# Antibody changes at the surface of the sulfurtransferase subunit TusB

A loop glutamate, with an aspartate beside it, gave a distinctly acidic character to the site studied here on TusB, a sulfurtransferase complex subunit from an Oceanospirillaceae bacterium. The binder was an antibody Fv of 237 residues. All structures were modelled, and every effect on binding is a prediction drawn from them, not a measurement.

Target sequence: MLHILQTHLSQADLARLLELAQEDDAIVLMDDGVYNQNQLTKPHCSIYVMQSHNEMRGLAAKQFTKPLDMAGLVQLTTNHTNSVSW

Starting design: VH: QVQLVQSGAEVKETGESLNISCKVSGNSDDAVIVSWVRQMPGNGLEWMGRIYLDDSLTNYRPSFQGHVTISADKSTSTAYLQWRSLKASDTAMYYCARRLVIRLNPLQPSNVLGIWGQGTMVTVSS VL: EIVMTQSPLTLPVTPGAPASISCRSSQSVLDVFGNSLLDWYLQKPGQSPQLLIYLASKRFSGVPDRFSGSGSGTDFTLKISRVEAEDVGVYYCMQRGRYRDFGQGTRLEIK

The two are predicted to dock like this:
């Protein structure tokens, strides 16, 4: 499952996401969704952050995240049949 | 070197409680996730559920939900499998297994049950 | 839950001969990169299970190259090109999804 976060979630919604996310899932943080990094720790699955969206907001990447560019995003979304936007 | 060391064999009677443990040792940058797997005598492997040691979030196979409790103590890096009232059908070998992350490239992790404990034999007499 | 069906359940093999084990899943499960979330395990007599193959076809570290996995969708195969005495044990396929669903196991025996 690919979980796409485009907004800064409430604490309750983020907790629900973390309960649903499985080890082989991925979370993509993009747009204002990059602000969710501050509430994420050793996560249940891989977390990807759109690098340019961090940079535009003056955010430093967290060590547990992987930077993603547009080519990487296309790769993730093209190869995946199960995605959820938040 | 990551290791999983389980508590020793148990011989119990029907109706007794039991708590068996799985201690995770060794360093890892990845979140520690422990699964419990049952193997009844002469039978195959059955995944029972898992726990995320950092926040104690658990996921159970539906057939085990309510029949056992999976818990953890983060400070000792130990996972537990617990019964309030044992049944004869709980007689089995119980393994713990830790999620191992295999990184195929910077973007492609894969999560496998790659590290296994030695097993805990539980025998329940009626 | 995903039902995993292995065949055969018992596989007697002459030493040095090839072996093939079939695994069928009730549904297909993929990772975010499109790889089949299907792993193979060996449990040798008296031992804990050990990983052989992950993502249907990738050998785990230290696994001899006589072991190979193939398949996609719902049909998967484990092959051993030349069976050795140390290969005796029970082979399990496992589907990774919401749960971890093992097949019934295939007991490989040397004749």
């Amino acid at each position: 499952m690919l979980h796409i976060l485009q907004t800064h979630l409430s604490q309750a919604d983020l907790a629900r996401l973390l309960e649903l996310a499985q080890e082989d899932d991925a979370i993509v943080l993009m747009d204002d969704g990059v602000y969710n990094q501050n509430q994420l720790t050793k996560p249940h699955c891989s977390i990807y952050v759109m690098q340019s969206h961090n940079e535009m907001r003056g955010l430093a990447a967290k060590q547990f995240t992987k930077p993603l560019d547009m080519a990487g995003l296309v790769q993730l979304t093209t190869n995946h049949t199960n995605s959820v936007s938040w | 070197q990551v290791q999983l060391v389980q508590s020793g064999a148990e011989v119990k009677e029907t109706g007794e409680s039991l708590n068996i443990s799985c201690k995770v040792s060794g360093n890892s940058d990845d979140a520690v996730i422990v699964s419990w797997v049952r193997q009844m005598p002469g039978n195959g492997l059955e995944w029972m559920g898992r726990i995320y040691l950092d926040d104690s979030l658990t996921n159970y196979r539906p057939s085990f939900q309510g029949h056992v409790t999976i818990s953890a103590d983060k400070s000792t890096s130990t996972a537990y499998l617990q019964w309030r009232s044992l049944k004869a059908s709980d007689t089995a070998m119980y393994y713990c297994a830790r999620r191992l992350v295999i990184r195929l490239n910077p973007l492609q992790p894969s999560n496998v049950l790659g590290i296994w404990g030695q097993g805990t034999m539980v025998t329940v007499s009626s | 839950e995903i039902v995993m069906t292995q065949s055969p359940l018992t596989l007697p093999v002459t030493p040095g001969a090839p072996a093939s084990i079939s695994c069928r899943s009730s549904q297909s499960v993929l990772d975010v990169f499109g790889n089949s979330l299907l792993d193979w395990y060996l449990q040798k007599p008296g031992q804990s299970p050990q990983l052989l193959i992950y993502l249907a076809s990738k050998r785990f570290s230290g696994v001899p190259d006589r072991f190979s996995g193939s398949g996609s969708g719902t049909d998967f195969t484990l092959k051993i090109s030349r069976v050795e005495a140390e290969d005796v044990g029970v082979y399990y396929c496992m589907q990774r999804g919401r749960y971890r669903d093992f097949g019934q196991g295939t007991r490989l025996e040397i004749k």

Binder residues carry the prefix H: or L: for the heavy or light chain, and target residues carry none. Numbering runs sequentially along each chain and follows no antibody convention.

In the starting model, the acidic pair E23 and D24 formed salt bridges with H:R50, L:R96 and L:R100. The heavy chain also reached K42, H44 and Y48, while CDR-L1 lay against A26, L76 and H80.

## L:G34E

L:G34E amounted to a large downgrade in predicted binding relative to the starting design. The glycine, in CDR-L1, had only grazed N79 in a target loop. The variant could not be placed reliably on the target, so the glutamate's contacts were unknown. A long, charged side chain may have been hard to accommodate, or the loop may have needed the backbone freedom of glycine.

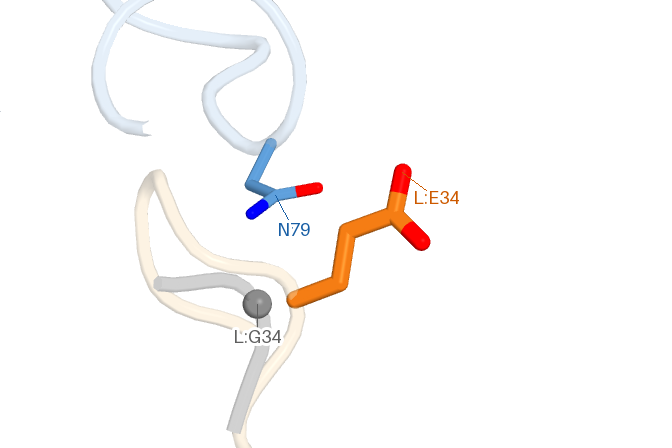
L:G34E laid onto the earlier design's pose near N79, with the old side chain in gray, the new one in orange and target residues in blue. Here and below, any dashes link polar atoms that lie close in one sampled model; some don't hold up in repeat predictions, and the text doesn't count them.

## H:S28N and H:L107V

Together, H:S28N and H:L107V weakened predicted affinity for the target. H:S28 in CDR-H1 had made glancing contact with K42, whereas H:L107 in CDR-H3 had rested against Y48 and formed a backbone hydrogen bond to it. No dependable pose emerged afterwards. Valine is shorter than leucine and branches nearer the backbone, so it may have fitted the tyrosine less well, although its effect could not be separated from that of H:S28N.

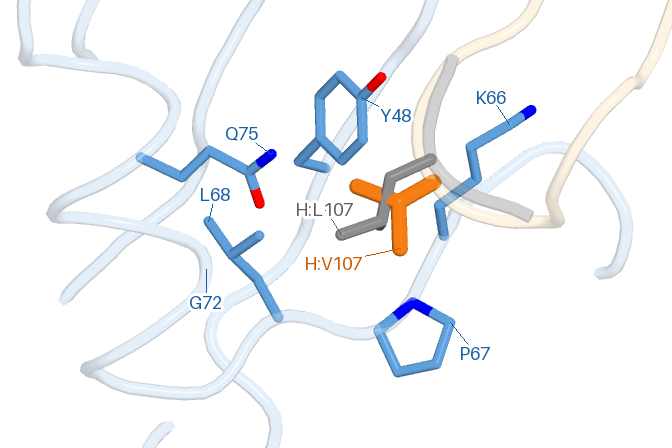
H:L107V with target residues Y48, K66, P67, L68, G72 and Q75.

## H:N59G

H:N59G left the modelled hold on the target looser than that of the best design so far, still the starting sequence. This CDR-H2 asparagine had merely brushed E19, and the variant's placement was uncertain, so the contacts did not explain the loss. Glycine may have made this part of the binder too flexible.

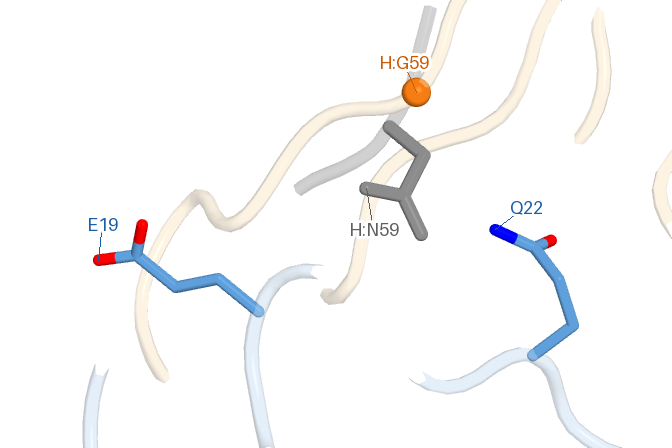
H:N59G with target residues E19 and Q22.

## L:G34A

The L:G34A variant was predicted to be less able to bind the target. It added only a methyl group where glycine had skimmed N79, yet no convincing complex resulted. The penalty was smaller than with glutamate. Both results would fit a position with little spare room, or a backbone shape that favors glycine.

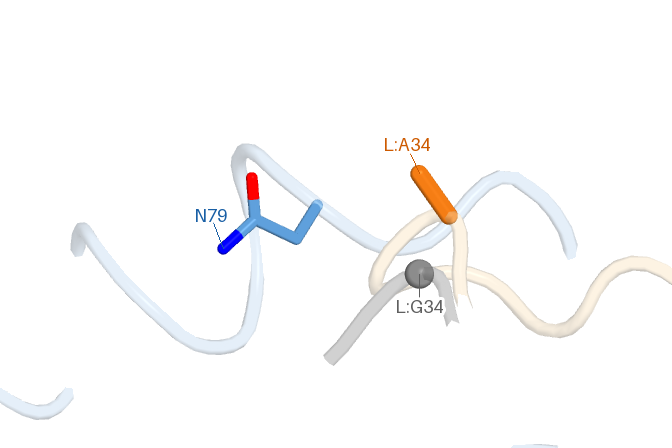
L:G34A laid onto the earlier design's pose, beside target residue N79.

## H:L57A and H:L107F

H:L57A with H:L107F greatly weakened computed binding. H:L57 in CDR-H2 had lain against E19 and H44, and H:L107 against Y48, but neither replacement could be located with confidence. Alanine removes most of a leucine's packing surface, while phenylalanine introduces a rigid ring that might have crowded Y48. Either change, or both, could have been responsible.

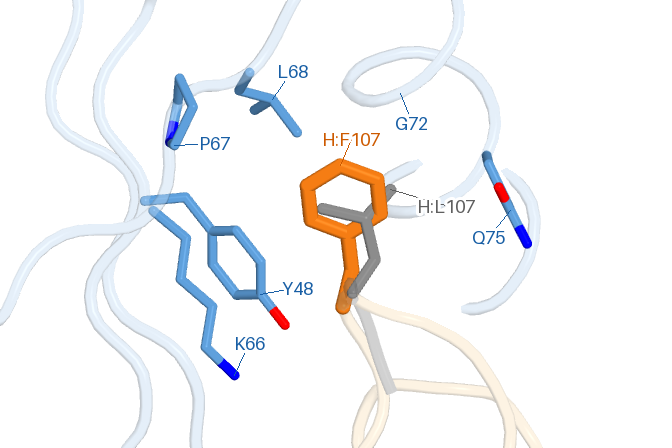
H:L107F with target residues Y48, K66, P67, L68, G72 and Q75.

## L:D31H and L:R100K

The pairing of L:D31H and L:R100K was a downgrade to predicted binding. L:D31 in CDR-L1 had scarcely met N79, while L:R100 in CDR-L3 had formed salt bridges with E23 and D24. The variant had no well-defined pose. Lysine keeps the positive charge but lacks the broad guanidinium group that helps arginine span neighboring carboxylates. That offered a plausible explanation, though the histidine may also have contributed.

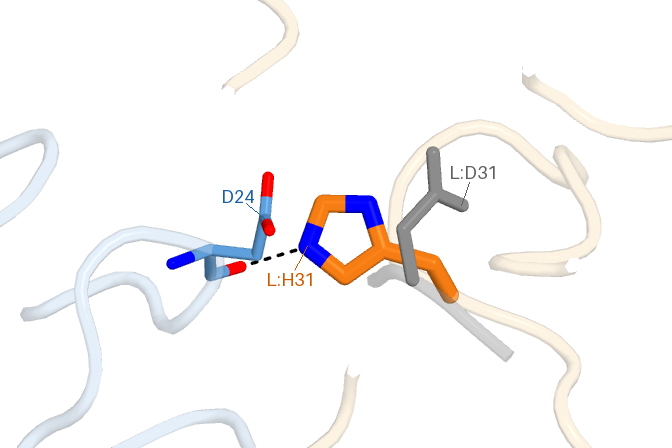
L:D31H with target residue D24.

## L:L37N and L:R98N

L:L37N and L:R98N sharply lowered the expected affinity. L:L37 in CDR-L1 had packed against D24, and L:R98 in CDR-L3 had lightly touched L20 and Q22. The new contacts could not be established. The pair shortened one side chain, removing its positive charge, and made a packing residue polar, so the cost could not be assigned to either alone.

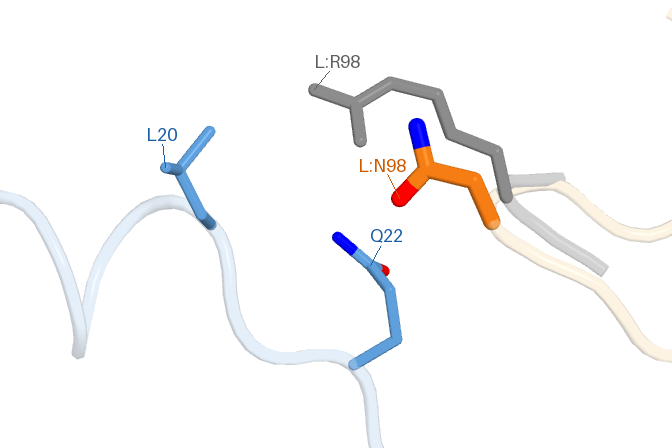
L:R98N laid onto the earlier design's pose, with target residues L20 and Q22.

## L:V32R and L:R96K

L:V32R and L:R96K left the predicted hold far looser than in the best design so far. L:V32 in CDR-L1 had nestled among A26, L76 and H80, and L:R96 in CDR-L3 had formed a salt bridge with D24. Without a trustworthy pose, the cause remained an inference. Arginine may have been too large and polar for the valine's largely nonpolar niche, and lysine may have met D24 less effectively.

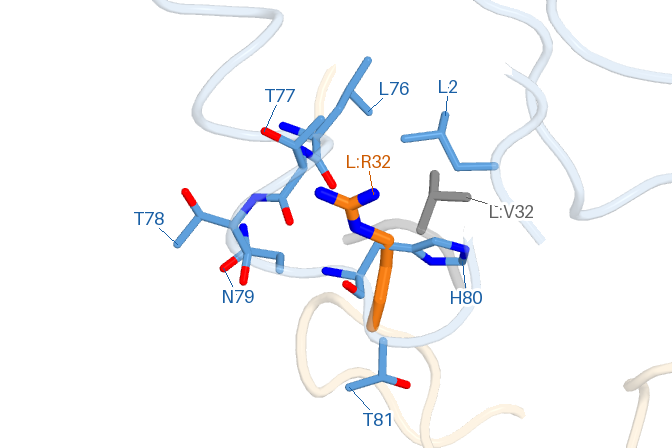
L:V32R laid onto the earlier design's pose, with target residues L2 and L76 through T81.

## H:R99K

The H:R99K variant was expected to be much less able to bind. The CDR-H3 arginine had lain against E23, and with lysine the binder found no reliable position. Because this single change preserved the charge, the result suggested that arginine's reach, flat end group or hydrogen-bonding capacity was needed as well.

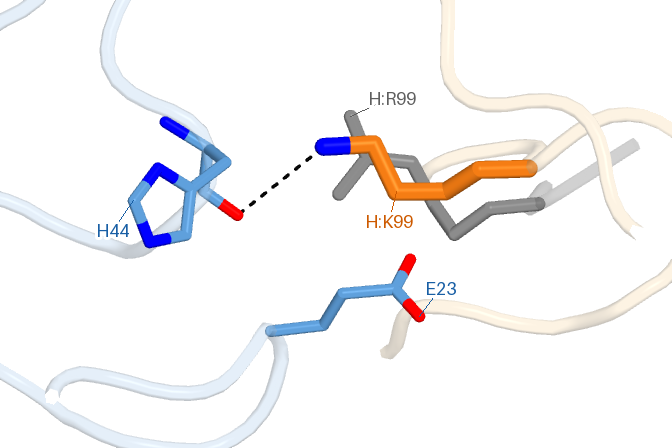
H:R99K with target residues E23 and H44.

## H:I33V

H:I33V weakened modelled binding to the target. The CDR-H1 isoleucine had also packed against E23, and the valine variant gave no clear arrangement. Valine is only one carbon smaller, so the loss hinted that close packing around the glutamate mattered alongside pairing with its charge.

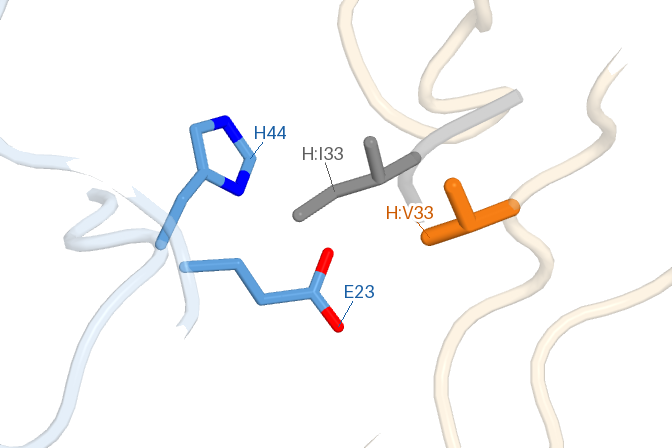
H:I33V with target residues E23 and H44.

## H:L107E

H:L107E represented a severe downgrade to predicted binding. The leucine's packing and backbone hydrogen bond with Y48 gave way to an unresolved pose. Glutamate can in principle make the same backbone bond, so the likelier difficulty was a carboxylate where a nonpolar side chain had met the ring. Valine and phenylalanine had also fared poorly, albeit alongside other changes, which was consistent with a preference for leucine's shape and hydrophobicity.

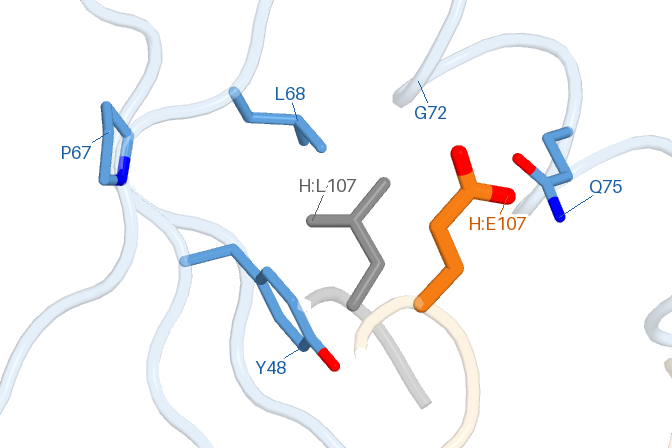
L107E of the heavy chain laid onto the earlier design's pose, with target residues Y48, P67, L68, G72 and Q75.

## L:R100F

L:R100F greatly reduced computed affinity for the target. Phenylalanine cannot reproduce the arginine's salt bridges with E23 and D24, and no credible pose was obtained. An uncharged ring would probably leave these carboxylates less well compensated. The earlier variant containing lysine here had lost less, as might be expected if charge mattered, although its second change blurred the comparison.

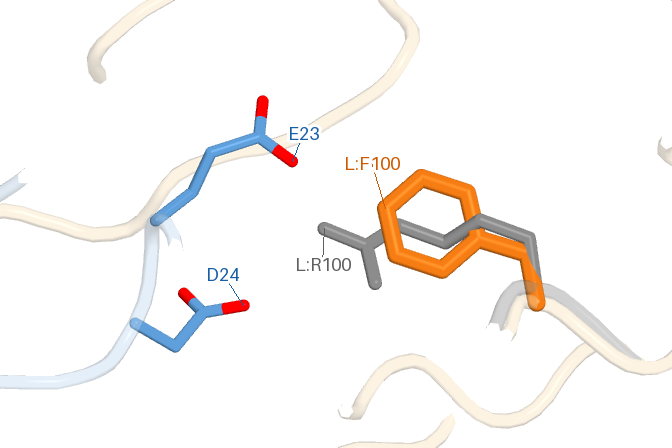
L:R100F laid onto the earlier design's pose, with target residues E23 and D24.

## H:P109E

H:P109E left the predicted hold tighter than that of the starting design. The CDR-H3 proline had made only marginal contact with S46 and Y48. Glutamate formed a hydrogen bond to S46, lay along K66 and made a salt bridge with it. The gain probably came from supplying a partner for the hydroxyl and the positive charge on these target strands, though releasing proline's backbone constraint may have helped. The change was carried forward in the new best design so far.

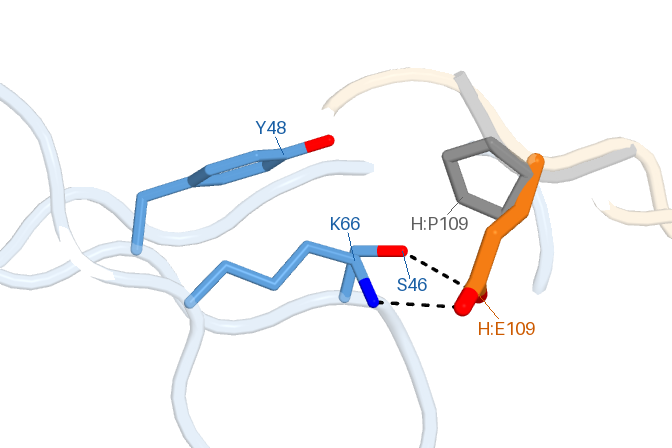
H:P109E with target residues S46, Y48 and K66.

## H:N111S and L:L37D

Adding H:N111S and L:L37D was predicted to leave the binder far less able to bind. H:N111 in CDR-H3 had packed against E23 and formed hydrogen bonds to the E23 backbone and to D24, while L:L37 had rested on D24. The variant's binding geometry was undetermined. Serine may have been too short to maintain the asparagine's bonds, and aspartate may have repelled D24, but neither effect was isolated.

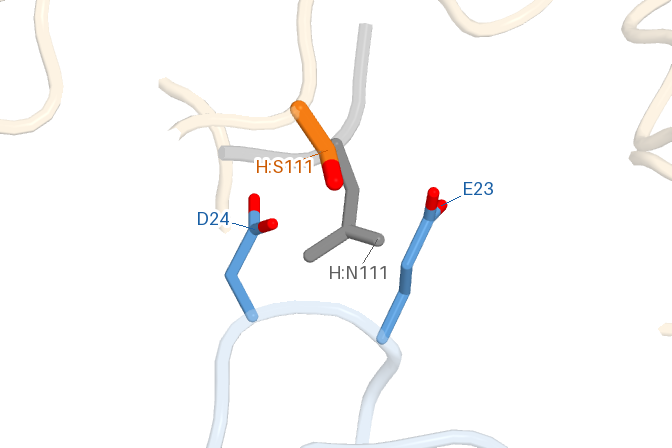
H:N111S with target residues E23 and D24.

## H:E109H and L:L30V

H:E109H with L:L30V weakened predicted binding. Histidine still lay against K66 and formed a hydrogen bond to it, but the glutamate's salt bridge and its bond to S46 were gone. Position L:30 in CDR-L1 had no persistent target contact with either side chain, and elsewhere L:F33 gained packing against Q75. The lost glutamate interactions were the most visible explanation, although an indirect effect of L:L30V could not be excluded. H:E109 was retained.

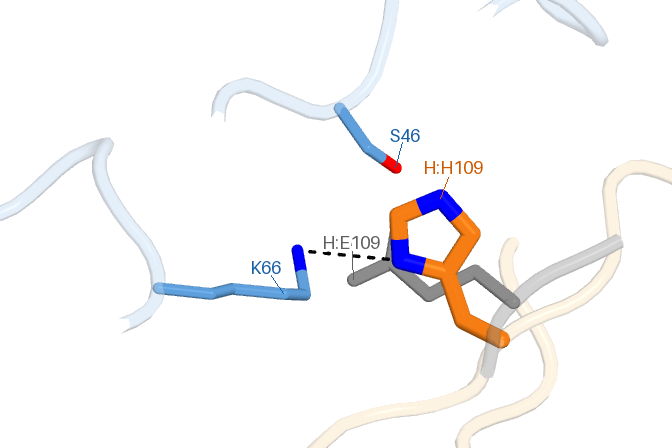
H:E109H with target residues S46 and K66.

## H:Y52I and L:R98K

H:Y52I and L:R98K together were a large upgrade to predicted binding over the best design so far. Isoleucine in CDR-H2 packed against H44 as tyrosine had, and lysine in CDR-L3 grazed Q22 as arginine had, so the local contacts did not explain the gain.

The differences lay nearby. H:S28 gained a backbone hydrogen bond to K42, H:A31 came to rest against H44, and H:N59 formed a hydrogen bond to Q22. Meanwhile H44 lost its hydrogen bond with H:D55 and its packing with H:L57. The smaller isoleucine may have let the heavy-chain loops settle differently around H44, but neither change was tested alone. Both were carried forward.

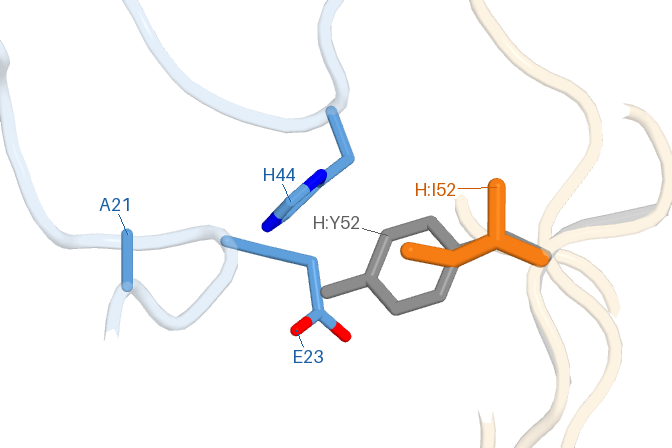
H:Y52I with target residues A21, E23 and H44.

## The design with H:Y52I, H:P109E and L:R98K

The best design overall combined H:Y52I, H:P109E and L:R98K. It was predicted to bind far better than the starting design, and its interface was modelled with confidence.

Final design: VH: QVQLVQSGAEVKETGESLNISCKVSGNSDDAVIVSWVRQMPGNGLEWMGRIILDDSLTNYRPSFQGHVTISADKSTSTAYLQWRSLKASDTAMYYCARRLVIRLNPLQESNVLGIWGQGTMVTVSS VL: EIVMTQSPLTLPVTPGAPASISCRSSQSVLDVFGNSLLDWYLQKPGQSPQLLIYLASKRFSGVPDRFSGSGSGTDFTLKISRVEAEDVGVYYCMQRGKYRDFGQGTRLEIK

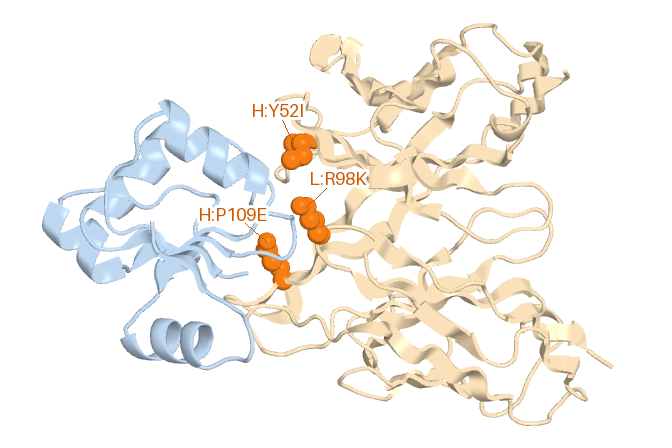
The whole final complex, with the target in pale blue, the binder in pale orange and the side chains that differ from the start as orange spheres.

## What the predictions favored against TusB

The predictions favored a binder that surrounded E23 and D24 with arginines and close packing. H:R50, L:R96 and L:R100 supplied the salt bridges, H:N111 added hydrogen bonds, and H:I33 and L:L37 provided aliphatic surfaces. Arginine was also preferred to lysine at H:99, which in the final model bonded to the backbone of H44.

Beyond the acidic loop, the favored design presented nonpolar side chains, with H:L107 against Y48, L:V32 among L2, A26, L76 and T81, and L:F33 against Y48, Q75 and L76. Glutamate suited H:109, where it could reach S46 and K66. Isoleucine at H:52, against H44, was favored in combination with lysine at L:98.

Single changes argued against acid at H:107, an aromatic ring in place of L:R100, a shorter side chain at H:33 and glycine at H:59. They also favored keeping glycine at L:34, despite its faint contact. Paired changes cautioned, less conclusively, against lysine at L:96 or L:100 and against polar or charged residues at L:32 and L:37. Overall, the predictions favored added charge where an opposite charge lay within reach, and the preservation of side-chain shape around E23 and D24.